The target is a bacterial MaoC-like domain-containing protein.

Target sequence: MTKPVDFEAIQIGDFIPSFVRTTHFAEWNRYAAVNDEFIPIHMDDEAGRAAGNQSGAFGMGNLRLAYLVNMLRAWIGDGGEIRSLTVKYRAMNQKGDQLSCIGEITGKEIVNGSQLVHLKVDVVSQDGQSTTPGEATVALA

Starting nanobody, numbered sequentially along its chain: QVQLVESGGGLVQPGRSLRLSCAASGYTFSDQTMAWYRQAPGKQRELVASIYNPEYIYYADSVKGRFTISRDNGKNTVYLQMNSLKPEDTAVYYCNVLGFDYWGQGTQVTVSS

Predicted structure:
């Protein structure tokens, strides 16, 4: 069963548990199939090169967004709610990149009985590159 | 609040070894990707290695096969075993959460004959 987050124990500057994945065609194709999003630049090396990526096909920004949702959902549990998640897609995801989601708590407050937590988020590639910086607000159960 | 303290640097001859340590406090250590970076004088800071768990380890090409990153979650400590050191490994080495933009003082490694 889920372990509820203890709002009182949260400290500004805390990191929530990361979500880590290595991605290549298998991960991209699974995402494409689930979302009915078959876009050649993510599936075909010639299309990727024609779009400006020298190494061919590259990963979806939307997949990295989904990984951030997974990190947040895993933390807040079934009873929690993602109130907002806003990101920018800053960099391309190359074949075999190891992607680490990061969530740093930047604030907390109670509004009309709801326990809100504010986070700075990103998906960082194995070489330390920021790819998907953004902000989130979640409500705890 | 996160506190990271690097240690284990020094002056060594080429071909020798050093082991760096990073003691972490102030958060749940085992749930983060931890990284070693280095910065040589006049150069930009670069990532050397990172570890989330044994399944997710990364090494920069310049150190692959010579350096080994490991962690002991019971001691909240990350290690960098540096073998076959070369003069180009001379730098200040920093430990951090991968992607976090706060930096301590680091530990100096100098490889010189």

All structures here come from models, and the effects on binding are predicted from those interfaces rather than measured.

What does Tyr56His do in the binder's CDR2?

Result: The candidate ranks about level with the starting design, which remains the baseline. Tyrosine lies against target Val20, Arg21 and Gln98, while histidine keeps Val20 and Gln98 but loses Arg21. A smaller aromatic ring seems to cover enough of this patch.

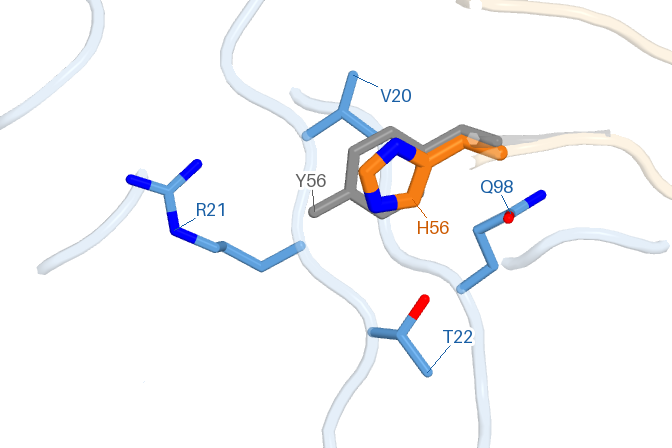
Tyr56His beside target Val20, Arg21, Thr22 and Gln98, with the old side chain in gray, the new one in orange and target residues in blue. Dashes in these pictures mark polar contacts in a single prediction; the text follows the consensus of the predictions, so the two can differ.

How does the binder fare with Tyr52Val/Phe100Lys?

Result: Predicted binding is much weaker. In the baseline, CDR2's Tyr52 touches target Val20 and CDR3's Phe100 rests on target Phe15. The candidate cannot be placed reliably, so its contacts are unknown. Shortening one side chain and putting a charge beside a hydrophobic ring could each be costly.

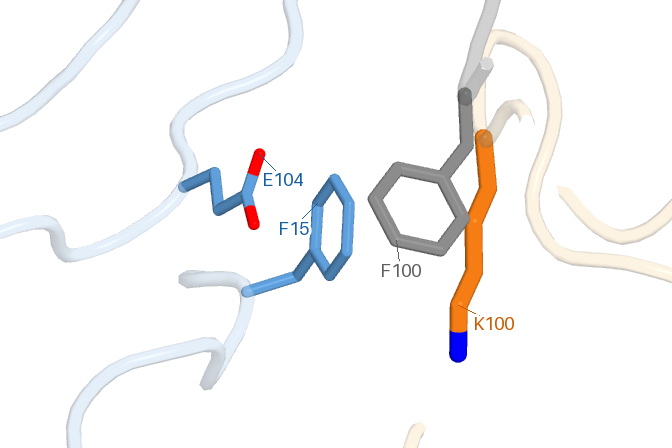
Phe100Lys with target Phe15 and Glu104.

What happens with Asp31Asn/Gly99Leu?

Result: This pair underperforms in silico. Asp31, in CDR1, sits against target Pro17 and forms a backbone-to-backbone hydrogen bond with target Ser18. CDR3's Gly99 only grazes target Ile102 and Val124. Asparagine could in principle keep the backbone bond, whereas leucine might crowd the loop or restrict its shape, but the modelled complex is too uncertain to tell.

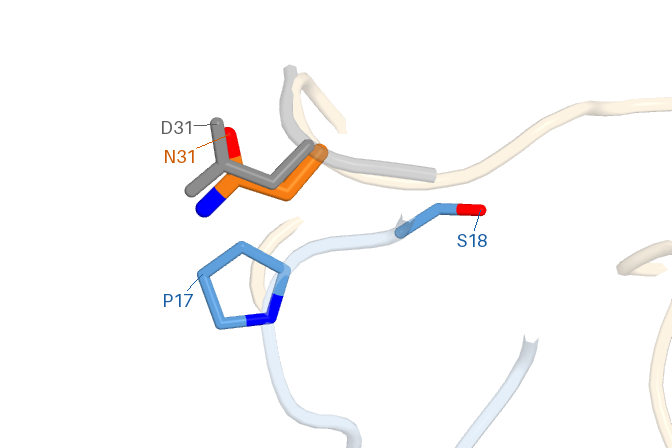
Asp31Asn with target Pro17 and Ser18.

What is the effect of Leu98Met in CDR3?

Result: The candidate ranks higher and becomes the baseline. Methionine contacts target Val124, just as leucine did, and the gains appear nearby. Binder Phe100 now reaches target Ile102 and Gly103, and binder Tyr102 meets target Phe15. The flexible, unbranched side chain may let the loop settle closer while keeping its hydrophobic contact.

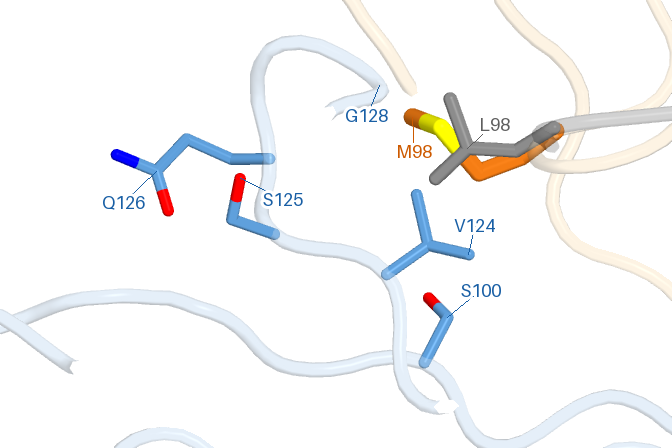
Leu98Met with target Ser100, Val124, Ser125, Gln126 and Gly128.

Where does Tyr27Met/Phe100Leu land against this baseline?

Result: It ranks far lower. Binder Tyr27, in CDR1, and Phe100 both lean on target Phe15, with Phe100 also covering target Ile102 and Gly103. The replacements are hydrophobic, but neither offers a flat aromatic face. That may matter around Phe15, though no dependable binding arrangement emerges to show it.

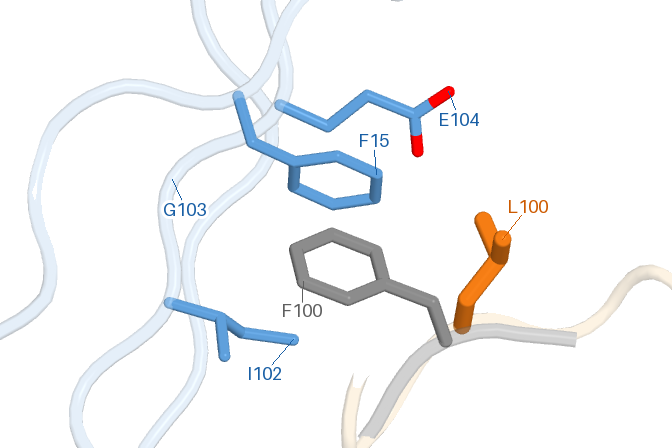
Phe100Leu with target Phe15, Ile102, Gly103 and Glu104.

And Phe100Leu on its own?

Result: Predicted binding is again much weaker than the baseline's. Leucine still touches target Phe15 but loses target Ile102 and Gly103. This mutation alone is enough for a large drop, which suggests that the position needs the reach and breadth of a ring as well as its hydrophobicity.

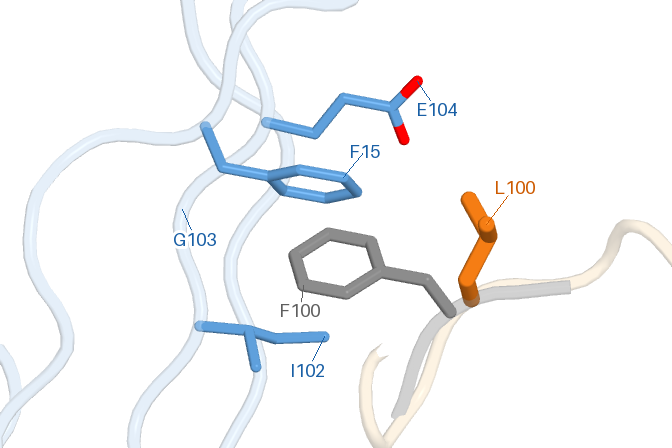
The single mutation Phe100Leu, shown with target Phe15, Ile102, Gly103 and Glu104.

What comes of Tyr56Trp/Tyr102Ile?

Result: The candidate underperforms badly in silico, and its placement is unresolved. Tryptophan adds bulk where binder Tyr56 meets target Val20, Arg21 and Gln98. Isoleucine removes the ring that binder Tyr102 sets against target Phe15. Crowding at the first site or lost packing at the second could be responsible.

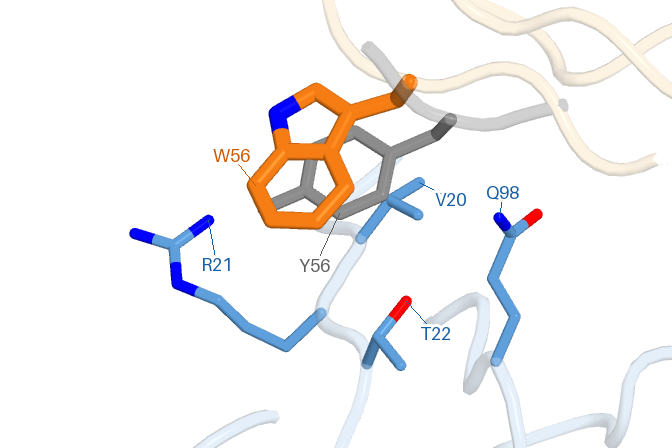
Tyr56Trp with target Val20, Arg21, Thr22 and Gln98.

How does CDR1 respond to Asp31Glu/Thr33Val?

Result: Predicted binding is stronger, and both mutations join Leu98Met in the baseline. Glu31 keeps the contact with target Pro17 and the backbone bond to target Ser18. Val33 gives up threonine's hydrogen bond to target Ser100 and only brushes target Ser18, Val20 and Ser100.

Meanwhile, binder Gln32 gains a hydrogen bond to target Ser18, and binder Tyr52 gains one to that residue's backbone. A small shift in how the loops sit may more than repay the lost bond, though neither mutation can be credited separately.

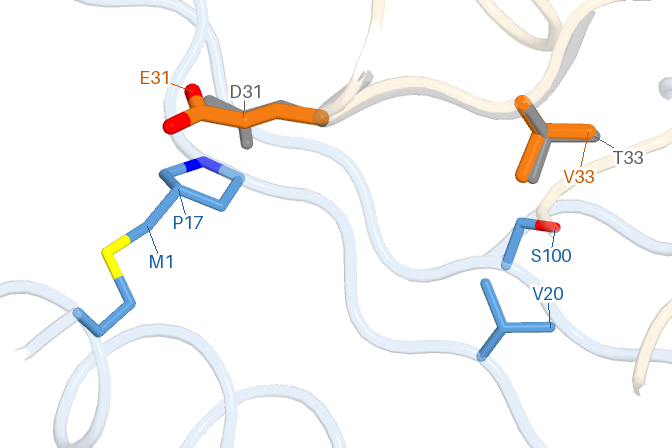
Asp31Glu/Thr33Val with target Met1, Pro17, Val20 and Ser100.

What about Glu31Asp/Gln32Tyr in the same loop?

Result: The ranking falls sharply. Binder Gln32 had been resting on target Phe15 while hydrogen bonding to target Ser18 and the backbone of Ile16. A bulky tyrosine would struggle to reproduce that arrangement. Since Asp31 made the same contacts as Glu31 in earlier designs, Tyr32 is the likelier cause, but there is no trustworthy model of the complex to check.

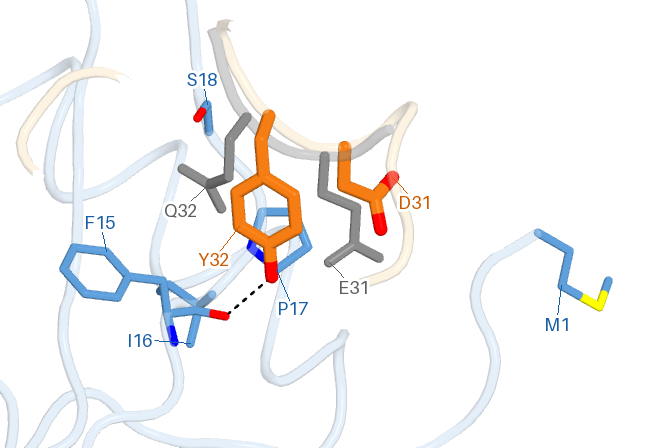
Glu31Asp/Gln32Tyr with target Met1, Phe15, Ile16, Pro17 and Ser18.

How does Ser50His/Met98Ser compare with the baseline?

Result: Predicted binding weakens greatly, and the model settles on no clear orientation. CDR2's Ser50 only skims target Gln98, so histidine introduces a ring where a small residue sufficed. At binder position 98, short, polar serine is a poor chemical match for target Val124, which both leucine and methionine contact. Either change could contribute.

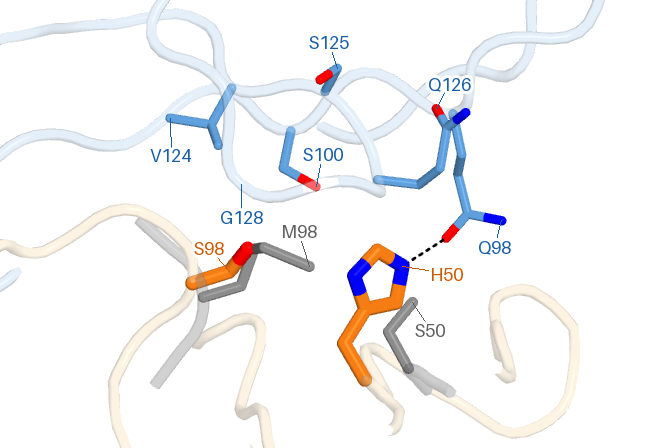
Ser50His/Met98Ser with target Gln98, Ser100, Val124, Ser125, Gln126 and Gly128.

What does Tyr27Ile/Tyr102His change?

Result: This candidate ranks far below the baseline. Both binder tyrosines had pressed against target Phe15. Ile27 now hardly reaches it, and His102 makes no consistent target contact.

Binder Gln32 gains a hydrogen bond to the backbone of target Phe15 but loses the one to Ser18. Binder Phe100 slips off target Ile102, and framework Tyr37 loses a bond to the backbone of target Asp127. Loosening the cluster around Phe15 appears to disturb the wider interface.

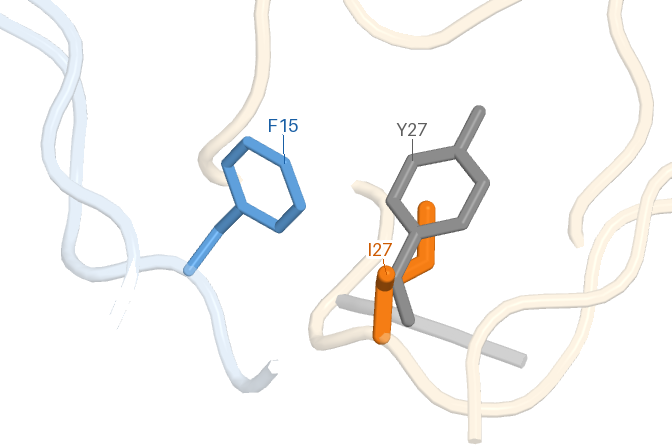
Tyr27Ile with target Phe15.

How does Tyr56Leu/Tyr102Val perform?

Result: It underperforms in silico by a wide margin. Smaller aliphatic side chains replace the binder ring facing target Val20, Arg21 and Gln98 and the one facing target Phe15. Reduced coverage is a plausible explanation, although the candidate's position on the target is too uncertain to confirm it.

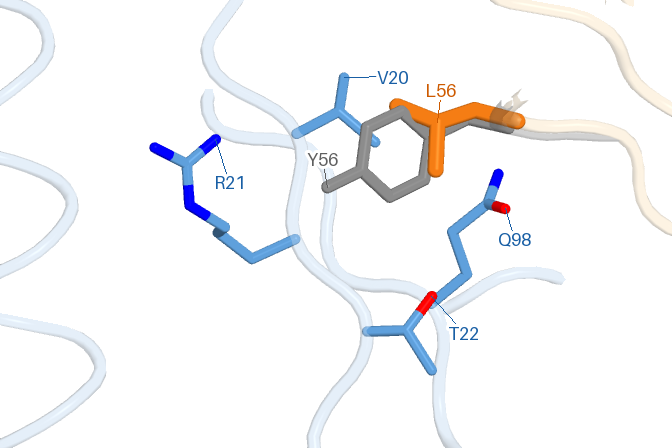
Tyr56Leu, laid onto the earlier design's pose, with target Val20, Arg21, Thr22 and Gln98.

What follows from Gln32Met alone?

Result: Predicted binding is far weaker. Methionine is similar in length to glutamine and still touches target Phe15, but without the amide, the hydrogen bonds to target Ser18 and the Ile16 backbone disappear. Binder Tyr27 also moves from target Phe15 to Asp14, and binder Tyr37 loses its bond to the target Asp127 backbone. Glutamine's polar tip seems to hold CDR1 in register.

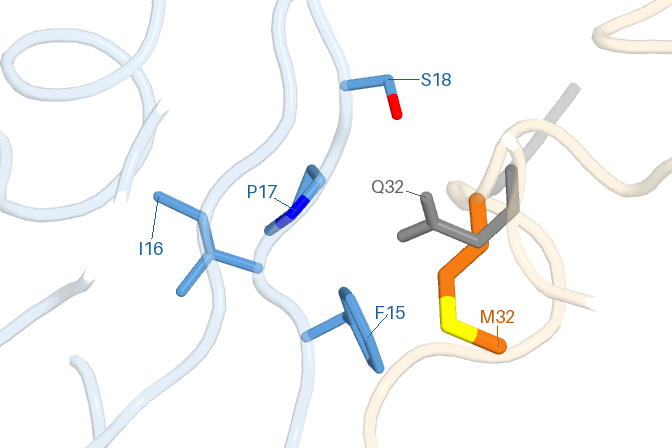
Gln32Met with target Phe15, Ile16, Pro17 and Ser18.

What do Glu31Gly/Tyr52Phe do together?

Result: The pair outperforms the baseline in silico and is carried forward. Gly31 loses the contact with target Pro17, but keeps the backbone-to-backbone bond with target Ser18 and adds another from its own backbone to that serine. Phe52 lacks the hydroxyl of tyrosine and drops the bond to the Ser18 backbone, instead lying against both Ser18 and Val20 on the target.

Glycine's flexibility and phenylalanine's nonpolar ring may allow a closer fit along this strand. Their individual contributions are unknown.

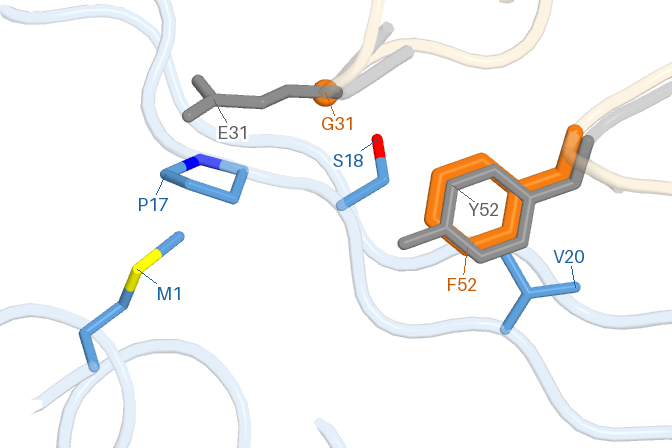
Glu31Gly/Tyr52Phe with target Met1, Pro17, Ser18 and Val20.

How does the updated binder take Tyr56Glu/Phe100Met?

Result: It ranks much lower, with no credible docked structure. In this baseline, binder Tyr56 also hydrogen bonds to the backbone of target Val20, and binder Phe100 spans target Phe15, Ile102, Gly103 and Glu104. Glutamate might seem a natural partner for target Arg21, but it gives up the ring against Val20. Methionine, like leucine before it, may be unable to cover Phe100's patch.

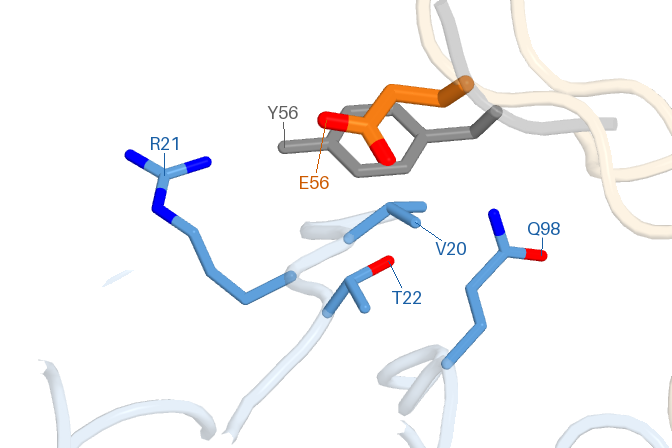
Tyr56Glu with target Val20, Arg21, Thr22 and Gln98.

What is the outcome of Gly31Arg/Tyr102Phe?

Result: Predicted binding drops steeply. Arginine brings a long, charged side chain to the spot where binder Gly31 bonds to target Ser18 through its backbone. Phenylalanine keeps the ring facing target Phe15 and removes only a hydroxyl. Arginine is the more drastic change, but the model is too uncertain for contacts to explain the loss.

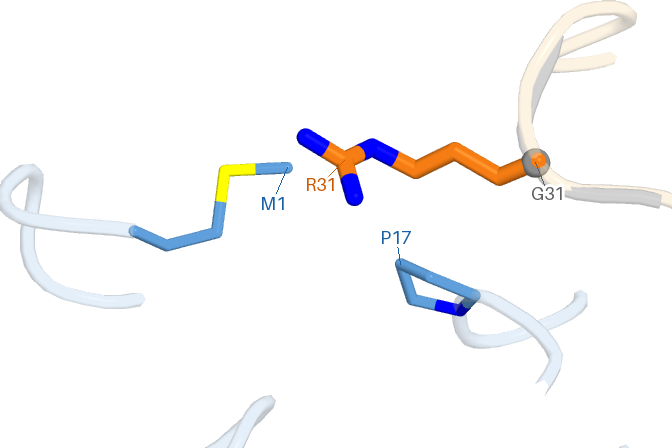
Gly31Arg, laid onto the earlier design's pose, with target Met1 and Pro17.

The best design overall carries Asp31Gly/Thr33Val/Tyr52Phe/Leu98Met relative to the start. It ranks far higher than the starting nanobody, and its interface is predicted with confidence.

Final sequence: QVQLVESGGGLVQPGRSLRLSCAASGYTFSGQVMAWYRQAPGKQRELVASIFNPEYIYYADSVKGRFTISRDNGKNTVYLQMNSLKPEDTAVYYCNVMGFDYWGQGTQVTVSS

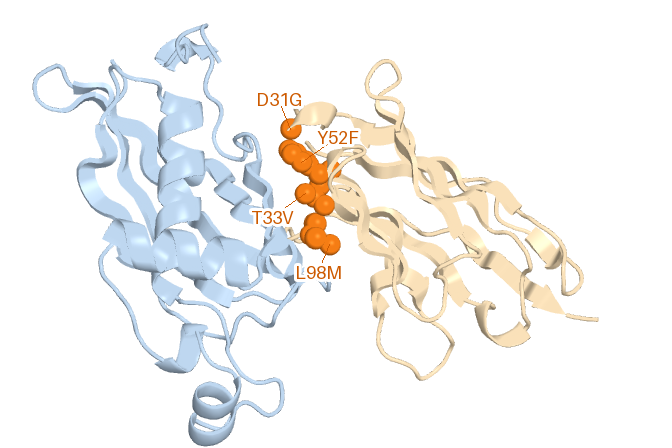
The whole final complex, with the target in pale blue, the binder in pale orange and the side chains that differ from the start as orange spheres.

The predictions favor a binder that surrounds target Phe15 with hydrophobic and aromatic side chains, here Val2, Tyr27, Val97, Phe100 and Tyr102. The evidence is clearest for Phe100, whose ring extends across target Ile102, Gly103 and Glu104. Keeping the tyrosines at 27 and 102 also looks prudent, although they were only changed in pairs of mutations. Binder position 98 favors methionine over leucine against target Val124.

Along target Ile16 to Val20, the models favor glutamine at binder position 32 for its hydrogen bonds, and a backbone at 31 that can pair with target Ser18. Gly31 with Phe52 does best there, alongside Val33. Binder position 56 suits a modest aromatic ring over target Val20 and Gln98, with tyrosine and histidine ranking alike where they were compared. Binder Leu47 and Tyr58 complete the interface at target Asp127 and Gln126, but were never varied.

The clearest things to avoid are trading the binder's Phe100 ring for an aliphatic side chain and removing the amide of its Gln32. Candidates with a charge at binder position 56 or 100, arginine at 31, or added bulk at 50 or 99 also rank lower, though each carried a second mutation that may share the blame.